Mutations in a minibinder for a Poribacteria anti-sigma factor antagonist

How can a small protein hold a surface that mixes exposed backbone, oily side chains and charged groups? The site on the anti-sigma factor antagonist from a Poribacteria bacterium has all three, along a strand and its neighboring helices. Covering nonpolar groups is generally favorable, but polar groups that lose their water need new partners. Every structure and binding outcome described here comes from computation, and none has been measured.

Target sequence: MLSGNLVSEKGRAKLMQINIQTKHFTLLEIQGKVIGQDALILKTMLEEHIQGLETQDGTPTLIFDMADVQSMDSAGLGVLITASTQIRQNGGRTLLVNVNRGIKRMMIRTNLTSLFDFPKNLAEAITSSF

Starting binder, 86 residues: GYEIEIKVVTDQLGRIPRLYIWQVEARRVSYPPPPKRRGALAEARKLSREELKARLSAAFAETRKKPGNPSPEEVEEIRVLMLALA

Modelled complex:
């Protein structure tokens, strides 16, 4: 009974072990001022990292922990926008935690909040990714 | 059960802004490997989910207090807390 099913599912069982039961997230801890040229360099690094995620099974989740971000300008916001856009193209989500009041206000003013989810804290972001 | 793998990369450029990447993969497996620290997962599972979440946030915050990669002990604590929450 079960042996017949196992034989017919042999290759599928191997793929199911690898593909169906895998979830992943990337936590990005950013520290400092995300402005000007430094923002552009960070953007390029993240684009490359996210491109590498495209070969992984499952829906990617990207979590930005912004507790130590001192400031952002429009180039800095561009980093977040580009990352979210790229992740969403892969069916994923982008979560922002510990966003300071000034940055959050800037995002509201520019209608960018719909690109992200804003969990209460880092632990909530992580547990929602399982 | 779950198997959780964590890869941490310090900033690539050594400049501001600094970027630390935690690549976390959770796989549901039939025979998960035992935790590196004996009994740690069982002790963690005695805690409420709210206490586990608070400890997880504190553990990440602790890694930010000094430069460089978190120690293997810090990474293992985080992994155990994630396993208990998964």
């Amino acid at each position: 009974m079960l042996s017949g099913n196992l034989v017919s599912e042999k290759g599928r069982a191997k793929l199911m072990q690898i593909n169906i039961q895998t979830k992943h997230f990337t936590l990005l801890e950013i520290q400092g001022k995300v402005i000007g040229q430094d923002a552009l360099i960070l953007k390029t690094m993240l684009e490359e990292h996210i491109q590498g995620l495209e070969t992984q099974d499952g829906t990617p989740t990207l979590i930005f922990d912004m507790a130590d971000v001192q400031s952002m300008d429009s180039a800095g916001l561009g980093v977040l926008i580009t990352a979210s856009t790229q992740i969403r193209q892969n069916g994923g989500r982008t979560l922002l935690v510990n966003v300071n009041r000034g940055i959050k206000r800037m995002m509201i003013r520019t209608n960018l909040t719909s690109l992200f989810d804003f969990p209460k804290n880092l632990a909530e972001a992580i547990t929602s990714s399982f | 059960g779950y198997e959780i793998e964590i890869k941490v990369v310090t900033d690539q450029l050594g400049r501001i802004p600094r970027l630390y990447i935690w690549q976390v993969e959770a796989r549901r497996v039939s025979y998960p490997p035992p935790p590196k620290r004996r009994g740690a997962l069982a002790e963690a599972r005695k805690l409420s989910r709210e206490e586990l979440k608070a400890r997880l946030s504190a553990a990440f915050a602790e890694t930010r207090k000094k430069p460089g990669n978190p120690s293997p002990e810090e990474v293992e604590e985080i992994r155990v807390l994630m396993l208990a929450l998964a």

The binder's second strand pairs with the target strand running from K23 to Q31, while its second and third helices lie against the target's C-terminal region. Each trial modifies the running best, which at first is the starting binder.

What does E25R/K53M do in trial 1?

Prediction: Predicted affinity is about the same, so neither mutation is kept. On the binder's pairing strand, E25 rests against target T22, whereas arginine lies against target H24. In the second helix, methionine at 53 still touches target A123 and E124 but cannot form lysine's salt bridge to E124.

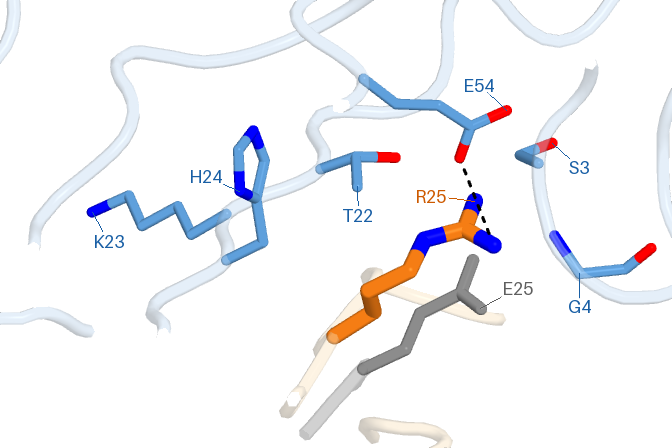
Binder mutation E25R, with the old side chain gray, the new one orange, and target residues including T22, K23 and H24 blue. Each close-up shows one of several predicted models, with close polar atoms joined by dashes; some don't hold up in repeat predictions, and the text doesn't count them.

How does the binder fare with I16G/V24F in trial 2?

Prediction: It is predicted to bind more tightly and becomes the running best. Both positions are on the pairing strand. Phenylalanine at 24 keeps valine's backbone hydrogen bond and packing with target F25. Glycine at 16 gives up isoleucine's contact with target G32 and only grazes D38, while target L42 now meets binder L13 instead of P17. An aromatic ring may suit target F25 better than valine does, but the two mutations are not tested separately.

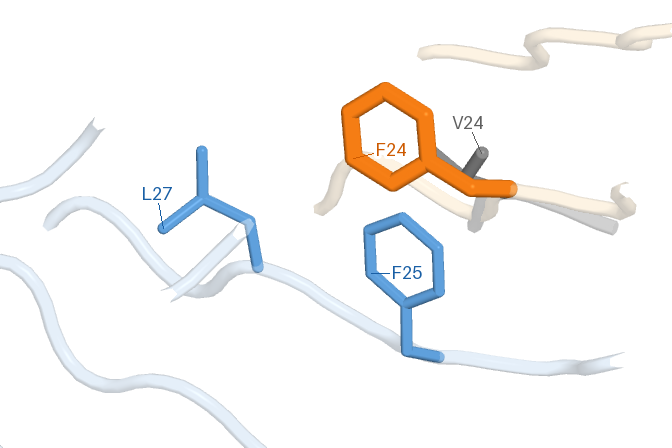
Binder mutation V24F beside target F25 and L27.

What follows from R64P in trial 3?

Prediction: Predicted affinity decreases, and arginine stays. From the second helix, binder R64 forms a salt bridge with target E29. Proline still touches E29, and its backbone hydrogen bonds to target Q31, but the charge pairing is gone. That loss is a likely cause, perhaps along with proline's tendency to disturb helices.

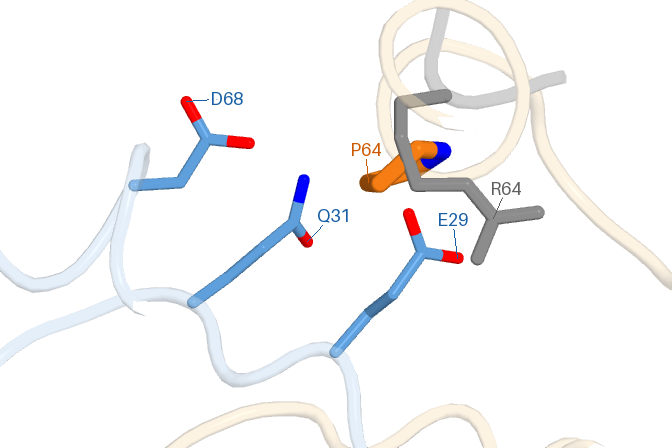
Binder mutation R64P with target E29, Q31 and D68.

In trial 4, what is the effect of R27D/L85S?

Prediction: The pair is strongly disfavored by the calculation and is dropped. Beforehand, R27 on the binder's pairing strand lies against target T22, and L85 in its third helix against target T127. The variant cannot be placed reliably on the target, so its contacts are unknown. Shorter polar side chains may remove useful packing at either position.

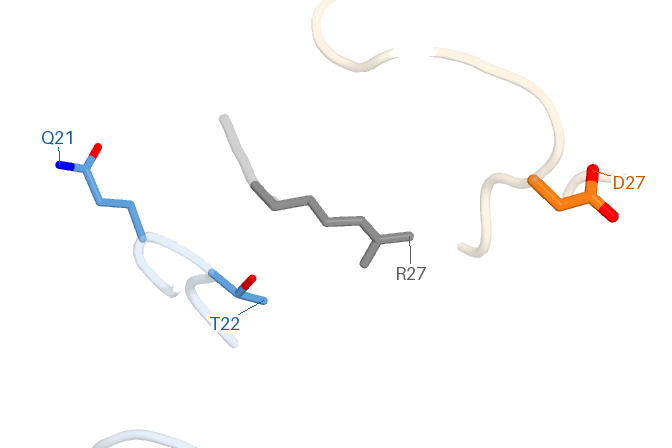
Binder mutation R27D near target Q21 and T22, with the variant laid onto the earlier design's pose.

What happens with A26D alone in trial 5?

Prediction: Predicted affinity is much lower, so alanine remains. On the pairing strand, binder A26 makes a backbone hydrogen bond with target K23 and touches target F130. Aspartate keeps the bond but loses the contact with the ring. In this design, a carboxylate appears to be a poor substitute for a methyl group beside an aromatic surface.

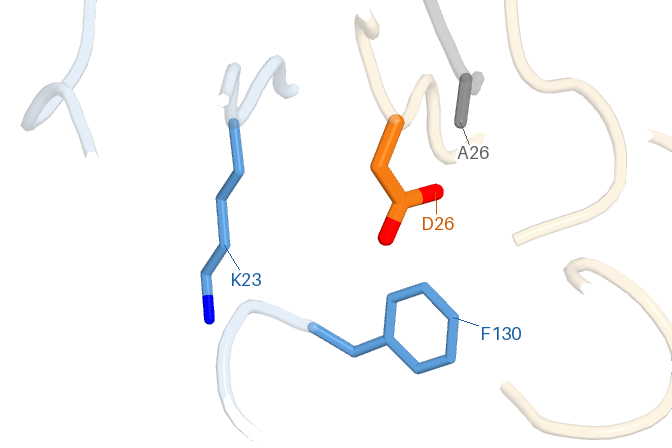
Binder mutation A26D with target K23 and F130.

How does A26S/L56Y compare in trial 6?

Prediction: This variant is predicted to bind far more weakly and is set aside. Serine preserves alanine's contacts with target K23 and F130. In the second helix, binder L56 touches target A123 and I126, but tyrosine retains only I126, and nearby binder K53 stops packing against target E124. The bulky ring may disturb the fit between the helices, although a cost from serine's hydroxyl is also possible.

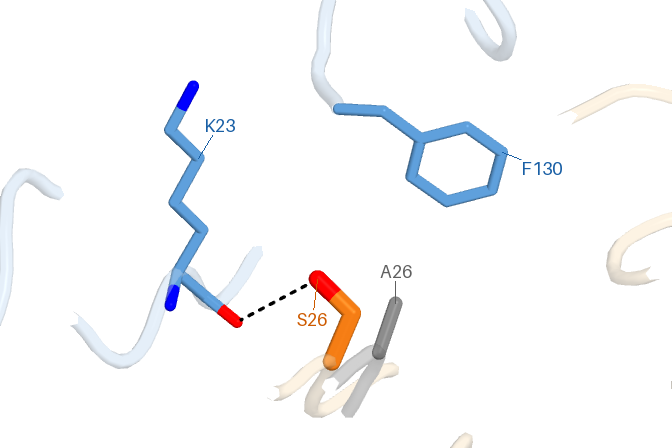
Binder mutation A26S next to target K23 and F130.

What comes of F24Y/E25D in trial 7?

Prediction: The mutations are predicted to impair binding severely, and neither is kept. Tyrosine touches target F25 and F130 but lacks phenylalanine's backbone hydrogen bond to F25. Binder E25 lies against target T22 and H24, whereas the shorter aspartate only brushes T22 and K23. Binder W22 also loses its hydrogen bond to target E29. Together these changes suggest a loosened strand pairing, which either mutation could cause.

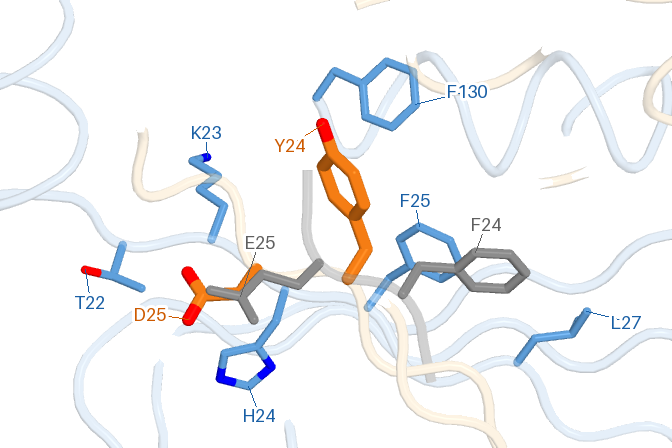
Binder mutations F24Y/E25D with target T22, K23, H24, F25, L27 and F130.

What does R28K do in trial 8?

Prediction: Predicted affinity is essentially unchanged, and the running best keeps arginine. Near the end of the pairing strand, binder R28 hardly reaches target Q21, while lysine makes a backbone hydrogen bond with it. A salt bridge also appears between binder R15 and target D38. The swap preserves positive charge, and the added contacts bring no evident benefit.

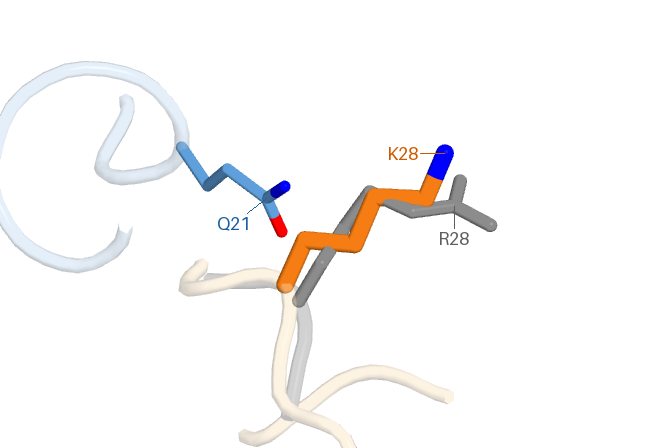
Binder mutation R28K beside target Q21.

How does the design respond to W22H/F60L in trial 9?

Prediction: Predicted affinity decreases sharply, and both original residues stay. On the pairing strand, binder W22 makes a backbone hydrogen bond with target L27, covers L27 and E29, and hydrogen bonds to E29. From the second helix, binder F60 meets target L27, L122 and I126. No dependable bound arrangement emerges for the variant. Shrinking both aromatic residues plausibly leaves the hydrophobic cluster around target L27 underfilled, though their separate shares are unknown.

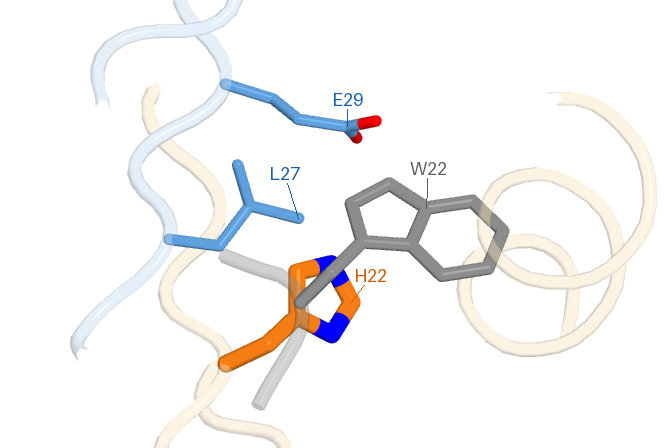
Binder mutation W22H near target L27 and E29, with the variant superimposed on the earlier design's pose.

In trial 10, what is the result of Y20R?

Prediction: Predicted affinity increases, making this the running best. Binder Y20, on the pairing strand, makes a backbone hydrogen bond with target E29. Arginine keeps it and adds packing and a salt bridge with the same glutamate, while binder R18 gains contact with target Q31. This single mutation accounts for the gain, probably because a long, positive side chain complements an acidic part of the target.

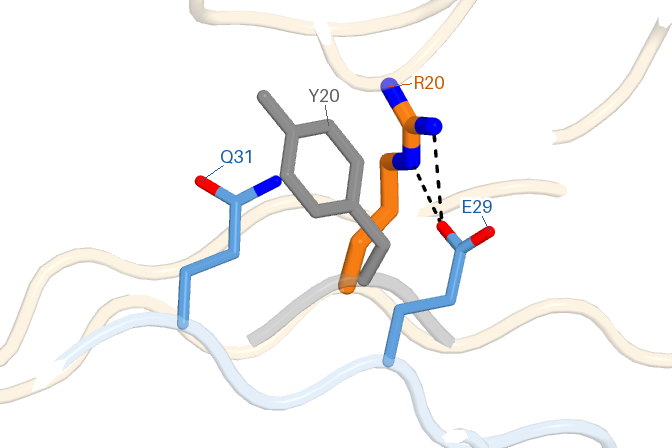
Binder mutation Y20R with target E29 and Q31.

What changes with R18S/L85E in trial 11?

Prediction: The calculation has no clear preference, so the pair is not carried forward. Serine at binder position 18 keeps the backbone hydrogen bond with target Q31 but loses arginine's additional hydrogen bonding and packing there. Glutamate at 85 touches target T127, as leucine does. Backbone pairing may be what matters at 18, and 85 seems able to accept a polar residue that still reaches the target.

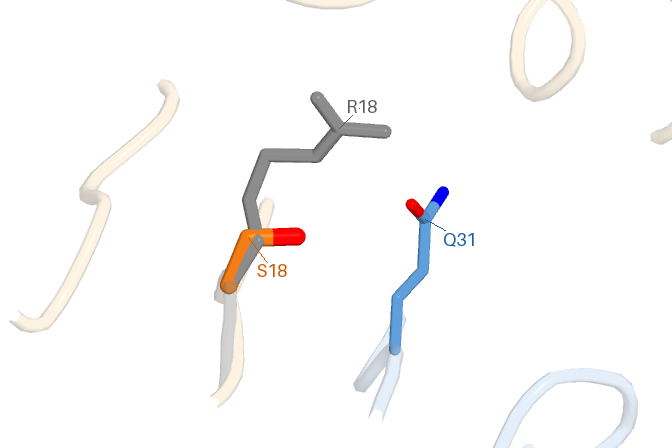
Binder mutation R18S beside target Q31.

How does A26D/T63Y fare in trial 12?

Prediction: It is predicted to bind about as tightly as the running best, which stays in place. Aspartate retains the backbone hydrogen bond with target K23. In the second helix, binder T63 grazes target E29, and tyrosine finds no lasting contact. Binder R64 gains packing with target D68, while binder R27 and A86 lose it with target T22 and F130, respectively.

The large penalty that A26D carries in trial 5 is absent. Here binder A26 is not packed against target F130 to begin with, so there may be less to lose, but compensation by T63Y or the earlier Y20R is also possible.

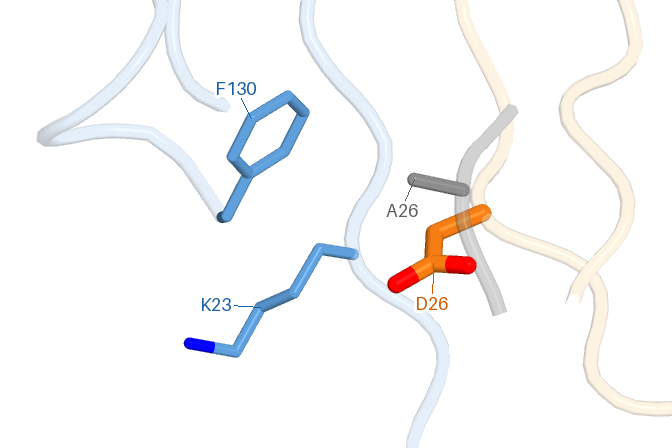
Binder mutation A26D alongside target K23 and F130.

What is the effect of F24I/A86M in trial 13?

Prediction: Predicted affinity stays roughly level, and neither mutation is adopted. Isoleucine maintains the backbone hydrogen bond and packing with target F25, and methionine at the binder's C-terminus touches target F130 as alanine does. Binder L19 gains contact with target L46 and binder R28 pairs with target Q21, while binder M82 loses contact with target F25. At least in this combination, a sizeable aliphatic residue seems able to replace the ring at 24.

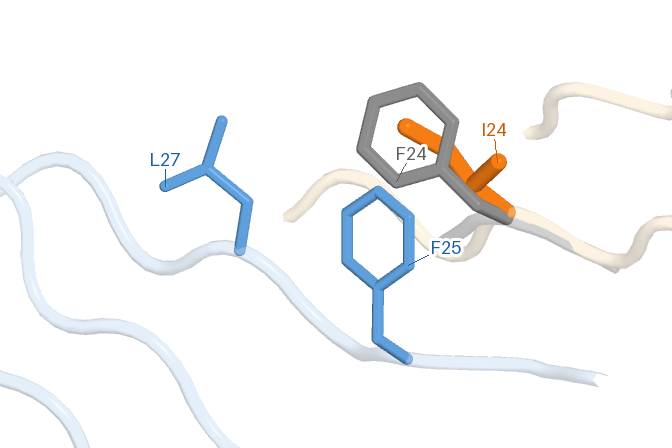
Binder mutation F24I with target F25 and L27.

What happens with K53L in trial 14?

Prediction: The mutation is predicted to leave binding much as it is, and lysine stays. Leucine keeps the contact with target A123 but gives up the packing and salt bridge with E124, and binder L56 loses contact with target I126. As in trial 1, this salt bridge appears dispensable, perhaps because water competes well for both charges.

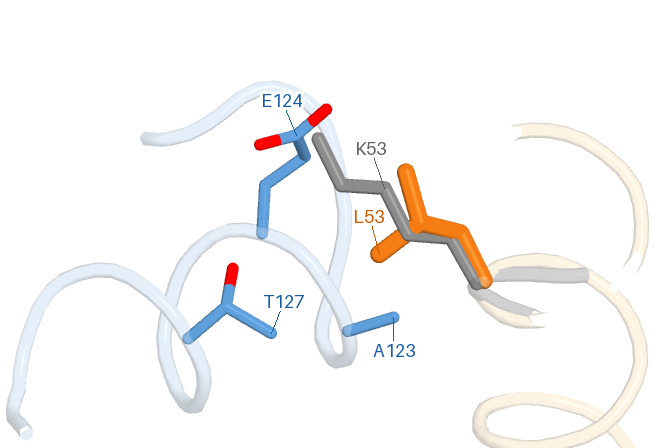
Binder mutation K53L near target A123, E124 and T127.

What does D11Y/K53E do in trial 15?

Prediction: Predicted affinity is higher, and both mutations enter the running best. On the binder's first strand, tyrosine replaces aspartate against target M45. Glutamate at 53 still touches target A123, but trades lysine's interactions with E124 for a hydrogen bond to target N121. Binder Q23 and R49 gain hydrogen bonds to target T26 and T127, respectively, and binder P17 meets target K33.

There are losses too: binder R20 no longer packs or forms a salt bridge with target E29, and binder L56 leaves target I126. An aromatic ring is plausibly a better neighbor for methionine than a carboxylate is, but the gain could come from either mutation or both.

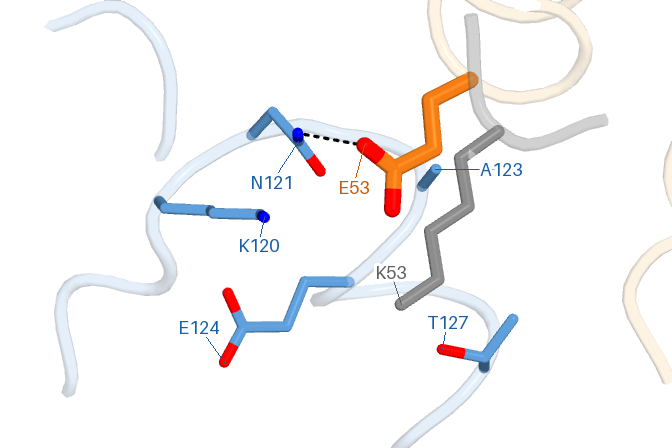
Binder mutation K53E with target K120, N121, A123, E124 and T127.

How does E25N compare in trial 16?

Prediction: It is neither favored nor disfavored by the calculation, so glutamate remains. Binder E25 rests against target T22 and H24, while asparagine only skims those residues and target K23 and Q56. Neither the negative charge nor the side-chain packing at this strand position seems to contribute much.

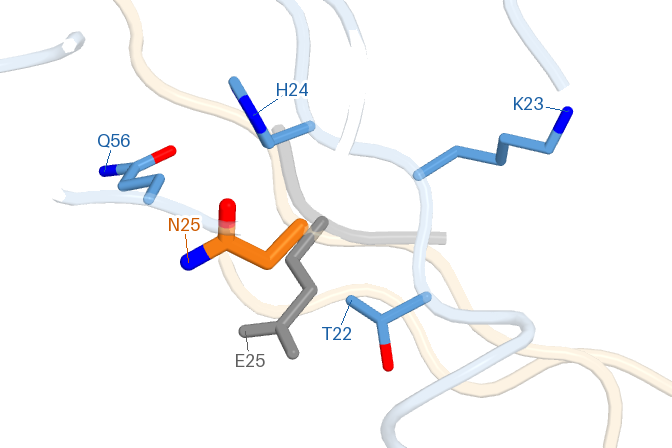
Binder mutation E25N among target T22, K23, H24 and Q56.

What follows from F24E in trial 17?

Prediction: The variant is predicted to bind much more weakly, and phenylalanine is retained. Glutamate keeps the backbone hydrogen bond and packing with target F25 but loses the ring's contact with target L27. Binder M82 also loses target F130, and binder R64 loses its backbone hydrogen bond to target Q31 and its packing with D68. The likely cost is placing a charge among hydrophobic side chains.

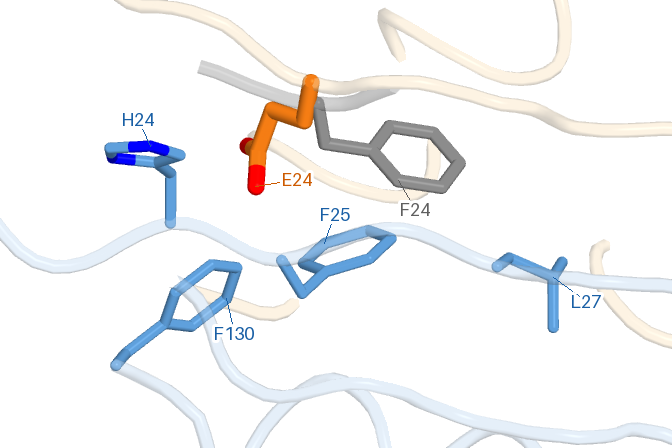
Binder mutation F24E with target H24, F25, L27 and F130.

The best design overall comes from trial 15 and carries D11Y/I16G/Y20R/V24F/K53E. Its predicted affinity is much higher than that of the starting binder, and its interface is modelled with confidence.

Final sequence: GYEIEIKVVTYQLGRGPRLRIWQFEARRVSYPPPPKRRGALAEARKLSREELEARLSAAFAETRKKPGNPSPEEVEEIRVLMLALA

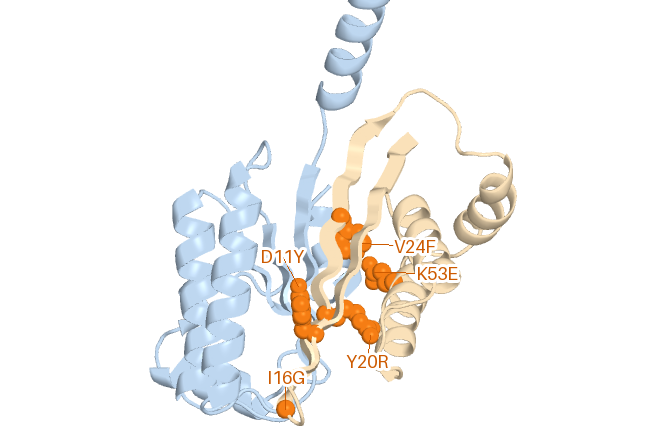
The final complex, with the target pale blue, the binder pale orange, and side chains that differ from the start as orange spheres.

What does this target want from a binder? The predictions favor a strand whose backbone at positions 18, 20, 22, 24 and 26 pairs with target Q31, E29, L27, F25 and K23. They favor large hydrophobic side chains alongside it, with binder W22, F24, F60 and M82 covering the patch formed by target F25, L27, L122, I126 and F130. Isoleucine also serves at binder position 24 when accompanied by A86M. On the strand's other face, binder L19 and I21 cover target L28, though no trial varies them.

Near target E29, D65 and D68, the calculation prefers arginine at binder positions 20 and 64, although only R64 keeps its salt bridges in the final model. It also favors the combination of binder Y11 against target M45 and binder E53 beside target N121. Binder positions 18, 25, 28 and 53 each tolerate some substitution.

The predictions argue against glutamate at binder position 24, proline at 64, and shrinking W22 and F60 together, as well as the pairs F24Y/E25D, A26S/L56Y and R27D/L85S. Alanine is the safer choice at 26, where the predicted cost of aspartate depends on the rest of the binder.